# A minibinder against a Lentisphaerota ACT domain-containing protein

The binder covers one face of a β-sheet and an adjoining helical stretch on its target, an ACT domain-containing protein from a Lentisphaerota bacterium. This surface mixes nonpolar side chains with charged ones. The binder is a helical miniprotein of 84 residues that meets it mainly through its second helix.

Target sequence: MDDTDKTFLITAMLPDRVGILRDITGVIFLQGGNLTDLRQTIIGGVFSLSCVAEFKGAPDPAKLRAAIAADLPEKDAQVCIMPCAAATFDAPSAVGERYVAAVSGPDRPGRVHAIAEIFAAHGVNVEDWRHDLSDRDHALTIGIVTVPDACDVRRLQRELSGKLEPFGMAVSLRHENIFRATNEVGPIDALMKAVPRE

Starting binder sequence: SIAERFGISERTYREPRFILSFYFERYPGFLENQQKLLDSLDDEGIREFVDESTLEPYLSGFSAEKQKAILKALFEEYIKRKAQ

Co-folded model of the target and the binder:
Amino acid sequence: MDDTDKTFLITAMLPDRVGILRDITGVIFLQGGNLTDLRQTIIGGVFSLSCVAEFKGAPDPAKLRAAIAADLPEKDAQVCIMPCAAATFDAPSAVGERYVAAVSGPDRPGRVHAIAEIFAAHGVNVEDWRHDLSDRDHALTIGIVTVPDACDVRRLQRELSGKLEPFGMAVSLRHENIFRATNEVGPIDALMKAVPRE
Amino acid sequence: SIAERFGISERTYREPRFILSFYFERYPGFLENQQKLLDSLDDEGIREFVDESTLEPYLSGFSAEKQKAILKALFEEYIKRKAQ
Repeated sequence: MDDTDKTFLITAMLPDRVGILRDITGVIFLQGGNLTDLRQTIIGGVFSLSCVAEFKGAPDPAKLRAAIAADLPEKDAQVCIMPCAAATFDAPSAVGERYVAAVSGPDRPGRVHAIAEIFAAHGVNVEDWRHDLSDRDHALTIGIVTVPDACDVRRLQRELSGKLEPFGMAVSLRHENIFRATNEVGPIDALMKAVPRE
Repeated sequence: SIAERFGISERTYREPRFILSFYFERYPGFLENQQKLLDSLDDEGIREFVDESTLEPYLSGFSAEKQKAILKALFEEYIKRKAQ
């Protein structure tokens, strides 16, 4: 199927330094790839990259991975390639309404797992989850979760609060629309209506 | 610093800073819209804004004037950091 581009998700992790992006994107370009999306972050001095590249004439993923790894001076760099189909790429990741989850309290072992267990039990999908541990007595966590329409958010809130109390932690769930309404200027009629809470 | 300007501990504004930075990065245009919103609100509007937000636990104990001033200082701090 020569008229359909092949798309791959390419990830890399290595110690941070100047020129990593140049090195990785250079190899992708020489292999005939066109970058369509790119995200990078640095955590604990480790550079992490996730990018999407389109190729004409689908390359062998194992050979593409090897070419990227071989061209990096860091021979311990971690490189992964995954096919990325257009339907999978465009499909919504979860069904439901988005909430902002904010959690605060002491950094204790098991706290993230306890939260994740309750979210999983209610079918809640977790995305965009961040921590600030600069003060471990008052650790901060914030993230976006997608809550299924069938899930009772008030019950979810009570279960989270009950589970986290022995950890000395507080949790809040607030519908994303509180901030979207103030961030997106829409018709006056939309602004005059009450935001549904149920 | 915000601590010096408002006579408050770093812990008091650390959490609003973290939450706001998350929103600014997550939602394009959020910072600009929040700046416009804050400029348009009276004291009662500011208190209601804080009370209904994820910032409530961290800012609700201050006067509306101080809440507005702290929020604007956090917006300015973020803008300076991104201009580098």

All structures and binding outcomes described here come from computation, and none has been measured. Each variant is made from the best design so far, called the incumbent, and is compared with it.

Variant 1. Asp51Glu lengthens an acidic side chain in binder helix 4 that only grazes the target's Arg174. The edit is predicted to be neutral, and the starting design remains the incumbent. Glu51 finds no lasting partner, the binder shifts on the target, and binder Arg11 loses its hydrogen bond to target His138. The extra reach appears to offer nothing here.

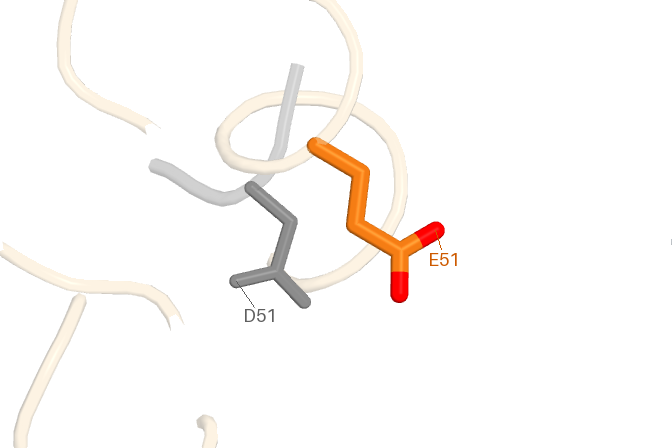
Asp51Glu, with the old side chain in gray and the new one in orange; target residues, blue in close-ups, are here too distant to be drawn. Here and below, any dashes link polar atoms that lie close in one sampled model; only those that persist from model to model count as bonds in the text.

Variant 2. Tyr23His puts a smaller, more polar ring in helix 2, where the tyrosine rests against target Val100 and Phe179. Predicted stability is about the same, so the edit is not kept. His23 still meets Phe179 but no longer Val100. Binder Phe22 also loses touch with target Gly143, and binder Ser53 with target Phe179. The full tyrosine ring seems dispensable at this position.

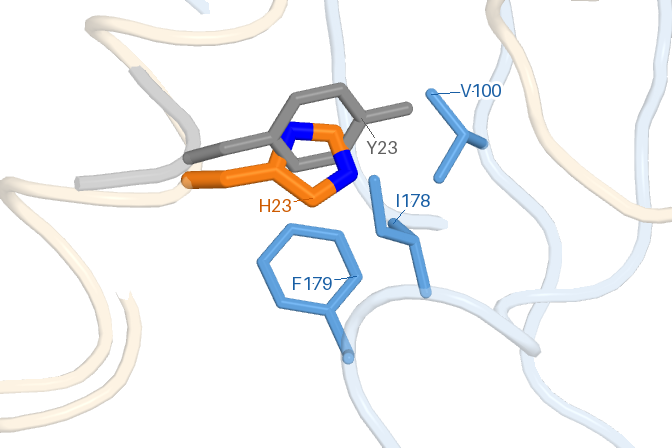
Tyr23His beside target Val100, Ile178 and Phe179.

Variant 3. Arg14Ser and Thr54Glu are made together. Arg14, in helix 2, forms a salt bridge with target Asp132, hydrogen-bonds to Ser134 and the backbone of Asp132 and His138, and lies against Leu140. Thr54, in a loop, touches target Val100 and Arg174. The pair is predicted to be harmless but no help, and the incumbent stands. Ser14 has no steady contact, and Glu54 keeps only Arg174. In a shifted pose, binder Ile19 reaches target Leu140 and binder Tyr27 reaches target Arg180, while binder Phe18 leaves target Thr141. The gains may offset the losses, or the arginine's polar bonds may be worth little in competition with water.

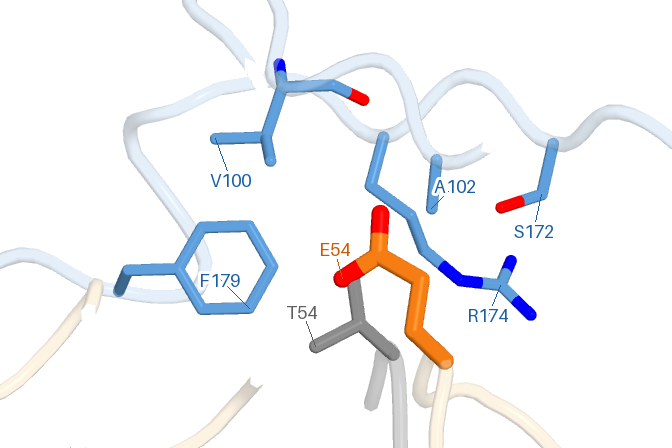
Thr54Glu with target Val100, Ala102, Ser172, Arg174 and Phe179.

Variant 4. Glu56Asp shortens an acidic residue in helix 5 that has only glancing contact with target Arg174. No real change in stability is predicted, and the edit is dropped. Asp56 brushes the same arginine just as lightly, probably because either acid is too peripheral to matter much.

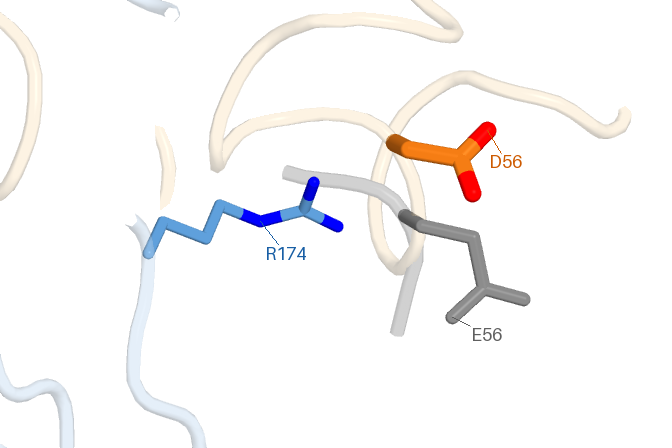
Glu56Asp near target Arg174.

Variant 5. Phe22Trp enlarges a helix 2 ring that lies across target Asp128, Arg130, Ile142, Gly143 and Ile144. This edit is predicted to destabilize the complex and is not kept. The variant cannot be placed reliably on the target, so its contacts are unknown. One plausible reading is that phenylalanine already matches this patch of sheet and the bulkier indole does not fit.

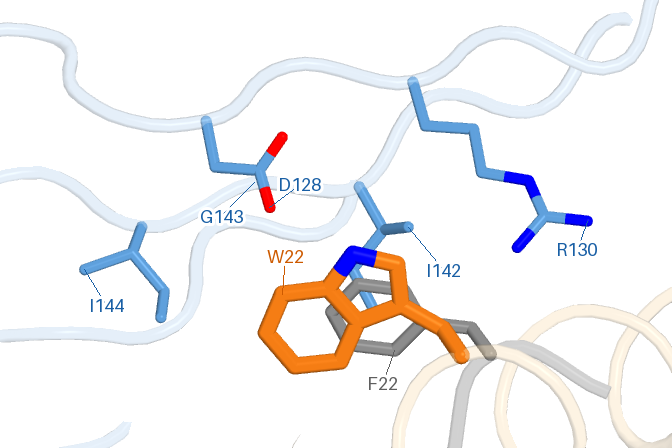
Phe22Trp with target Asp128, Arg130, Ile142, Gly143 and Ile144.

Variant 6. Glu15Ala trims a charged helix 2 residue that leans on target Leu140. The change is predicted to stabilize the complex, and this variant becomes the incumbent. Ala15 still touches Leu140, but the pose shifts. Binder Arg26 gains a salt bridge to target Glu176, and binder Tyr58 meets and hydrogen-bonds to target Ser104, while binder Phe22 loses target Gly143. A methyl group probably suits the neighboring leucine better than a polar group does, and alanine's strong preference for helices may also help.

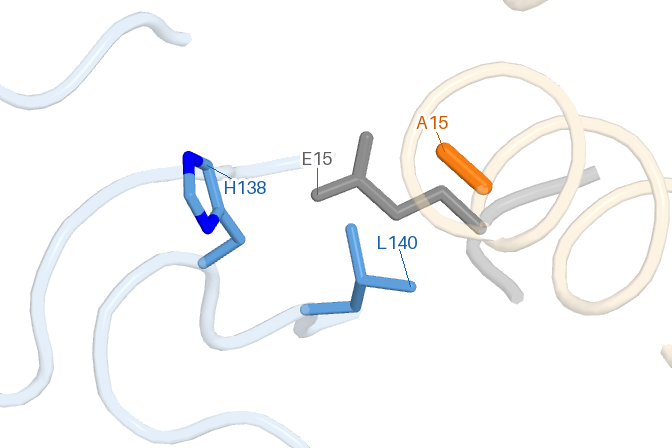
Glu15Ala beside target His138 and Leu140.

Variant 7. Tyr23Leu is combined with Ser40Ala. Tyr23 sits on target Val100 and Phe179, while Ser40, in helix 3, just skims target Ala190. Together the edits are predicted to be helpful, and both join Ala15 in the incumbent. Leu23 keeps the tyrosine's partners, and Ala40 lightly brushes target Val195. Binder Tyr27 now reaches target Ile144 and Phe179, and binder Phe22 regains target Gly143. Binder Arg26 loses its salt bridge to target Glu176, and binder Tyr58 lies less closely against target Ser104. Leucine may leave room for Tyr27 to settle, and alanine may steady helix 3, but this variant cannot separate their effects.

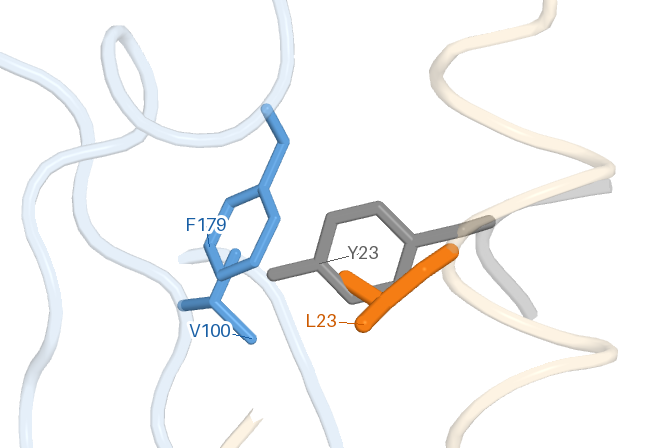
Tyr23Leu against target Val100 and Phe179.

Variant 8. Arg11Lys exchanges one positive side chain for another in helix 2, where the incumbent's arginine forms a salt bridge with target Asp135. The swap is predicted to be harmless, with no gain to carry forward. Lys11 gives up the salt bridge and rests against target His138, which suggests that this charge pair adds little.

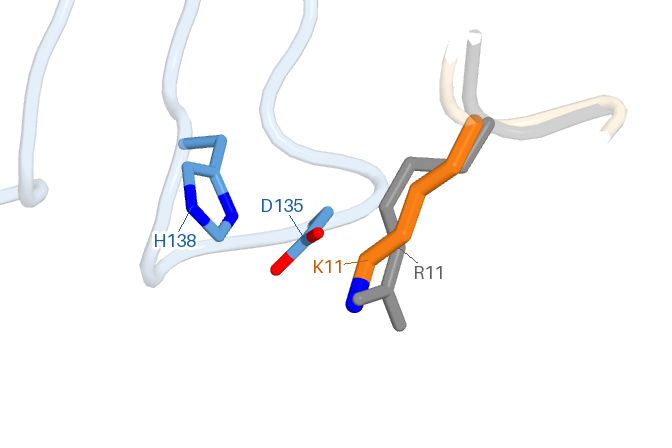
Arg11Lys with target Asp135 and His138.

Variant 9. Ala15Ser adds a hydroxyl to the small helix 2 side chain that touches target Leu140. It is predicted to destabilize the complex severely, and Ala15 stays. No dependable pose emerges, so contacts cannot explain the loss. Small size alone is evidently not enough. Serine is more polar than alanine and a poorer helix former than either alanine or the original glutamate, and both properties may count against it.

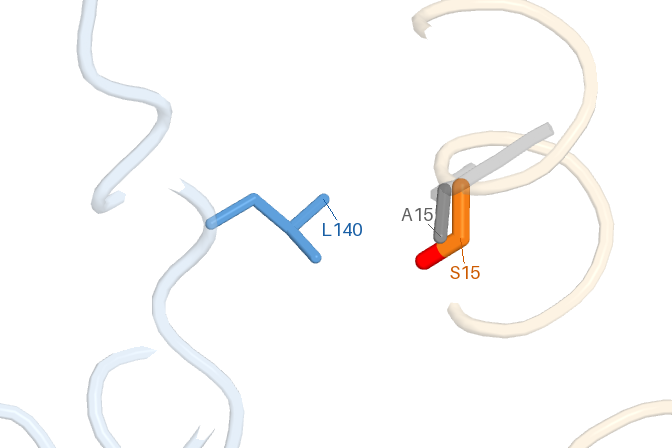
Ala15Ser beside target Leu140, with the variant laid onto the earlier design's pose.

Variant 10. Leu23Tyr restores the starting residue where leucine contacts target Val100 and Phe179, leaving Ala40 in place. The reversal is predicted to make little difference, so the incumbent keeps Leu23. Tyr23 touches only Val100, and binder Tyr27 loses target Ile144. Position 23 again looks tolerant. This hints that Ser40Ala contributes to the gain in variant 7, although its faint contact does not explain how.

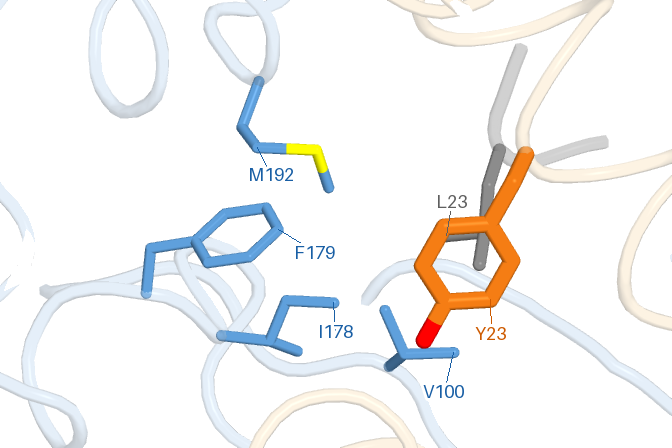
Leu23Tyr with target Val100, Ile178, Phe179 and Met192.

Variant 11. Phe22Leu comes with Asp42Ala. Phe22 covers target Asp128, Arg130, Ile142, Gly143 and Ile144, whereas the loop residue Asp42 hardly reaches target Ala194. The combination is predicted to be very harmful, and neither edit is kept. Leu22 retains Arg130, Ile142 and Ile144 but misses Asp128 and Gly143, and Ala42 has no steady partner. Binder Arg14 also loses contact with target Asp135, and binder Tyr27 with target Ile144. Losing a flat ring over the sheet is a likely cause, consistent with the close fit inferred from variant 5, but an effect of Asp42Ala cannot be excluded.

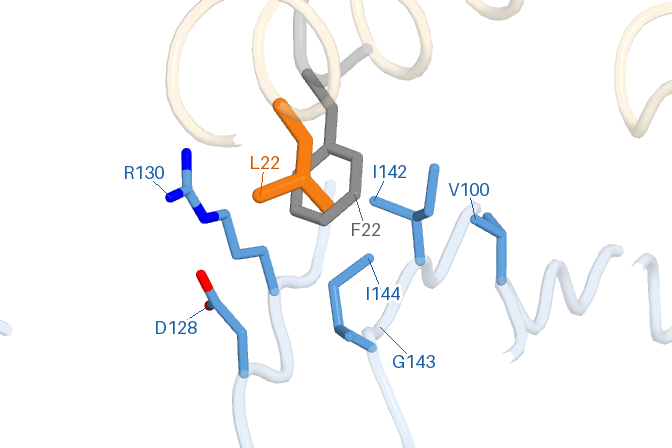
Phe22Leu with target Val100, Asp128, Arg130, Ile142, Gly143 and Ile144.

Variant 12. Phe30Lys places a charged side chain in helix 3, where the phenylalanine lies against target Phe179. The prediction is a less stable complex, so Phe30 is retained. Lys30 makes only marginal contact with target Glu176, Arg180 and Asn183, and binder Tyr27 comes away from target Phe179 and Arg180. The ring probably both covers Phe179 and supports Tyr27, which a flexible lysine does poorly.

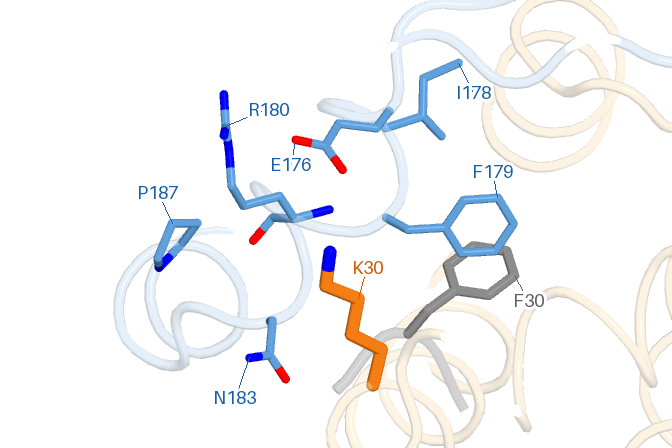
Phe30Lys near target Glu176, Phe179, Arg180 and Asn183.

Variant 13. Thr54Phe introduces a large aromatic side chain into the loop after helix 4, where the incumbent's threonine touches target Ala102 and Arg174. The edit is predicted to be helpful and passes into the incumbent. Phe54 keeps those partners and adds target Val100, Ile142, Ser172 and Phe179, spanning the sheet and the adjoining helix. Meanwhile binder Arg14 loses its salt bridge to target Asp132, its contact with Asp135 and its hydrogen bond to the His138 backbone. Burying more nonpolar surface appears to outweigh these polar losses.

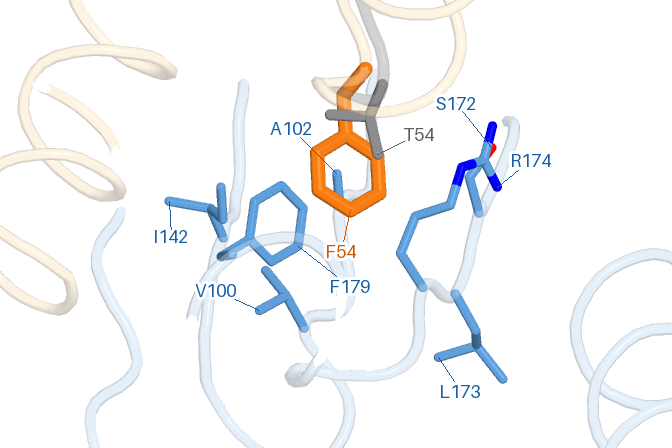
Thr54Phe among target Val100, Ala102, Ile142, Ser172, Arg174 and Phe179.

Variant 14. Glu52Tyr replaces an acid in helix 4 that rests on target Ile178. It is predicted neither to stabilize nor to destabilize the complex appreciably, and Glu52 stays. Tyr52 touches the same isoleucine and nothing new, so an aromatic ring seems to add little where it reaches no further partners.

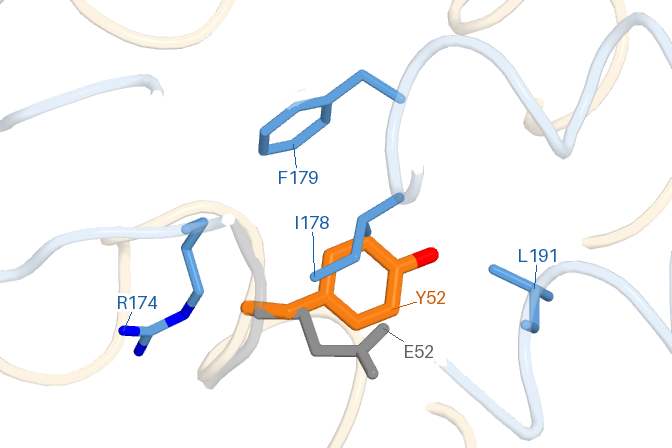
Glu52Tyr with target Arg174, Ile178, Phe179 and Leu191.

Variant 15. Ala15Arg and Phe54Glu put charges at two nonpolar positions. Ala15 touches target Leu140, and Phe54 contacts target Val100, Ala102, Ile142, Ser172, Arg174 and Phe179. The pair is predicted to destabilize the complex greatly and is discarded. Arg15 still meets Leu140, while Glu54 only touches Ala102 and hydrogen-bonds to Ser172. Binder Asp51 loses its backbone hydrogen bond and salt bridge to target Arg174. Uncovering the nonpolar patch beneath Phe54 probably costs much, and a bulky charge beside Leu140 may also hurt, but their shares cannot be separated.

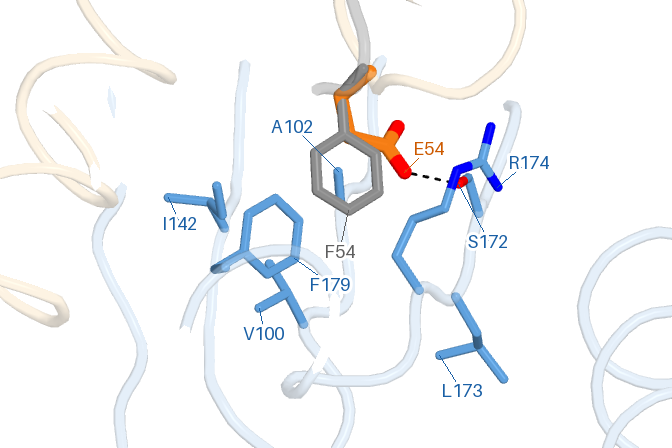
Phe54Glu among target Val100, Ala102, Ile142, Ser172, Arg174 and Phe179.

The best design overall is variant 13, which carries Glu15Ala, Tyr23Leu, Ser40Ala and Thr54Phe. It is predicted to form a far more stable complex than the starting design, and its interface is modelled with confidence.

Final binder sequence: SIAERFGISERTYRAPRFILSFLFERYPGFLENQQKLLDALDDEGIREFVDESFLEPYLSGFSAEKQKAILKALFEEYIKRKAQ

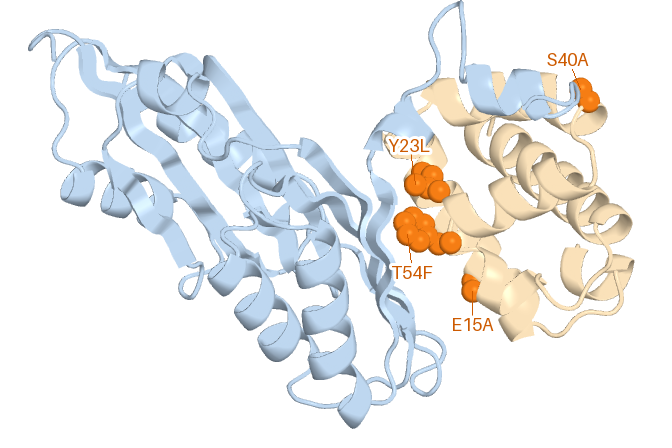
The whole final complex, with the target in pale blue, the binder in pale orange and the side chains that differ from the start as orange spheres.

Against this target, the predictions favor a binder that covers the sheet and neighboring Phe179 with well-fitted nonpolar side chains. Binder Phe18 and Phe22 lie on the sheet around target Arg130 and Ile142, although Phe18 is untested by any edit. Binder Phe54 spans target Val100, Ala102 and Phe179, and binder Tyr27 and Phe30 also meet Phe179. Among the residues tried, phenylalanine is favored at binder positions 22, 30 and 54, and alanine at position 15, facing target Leu140. Binder position 23 accepts leucine, tyrosine or histidine, and positions 11, 51, 52 and 56 are indifferent to the swaps tried.

Salt bridges border this core, joining binder Glu25, Arg26 and Asp51 to target Arg130, Asp128 and Arg174, respectively, while those made by binder Arg11 and Arg14 appear expendable. The predictions argue against tryptophan at binder position 22, serine at 15 and lysine at 30. On the weaker evidence of paired edits, they also disfavor leucine at 22, arginine at 15 and glutamate in place of Phe54.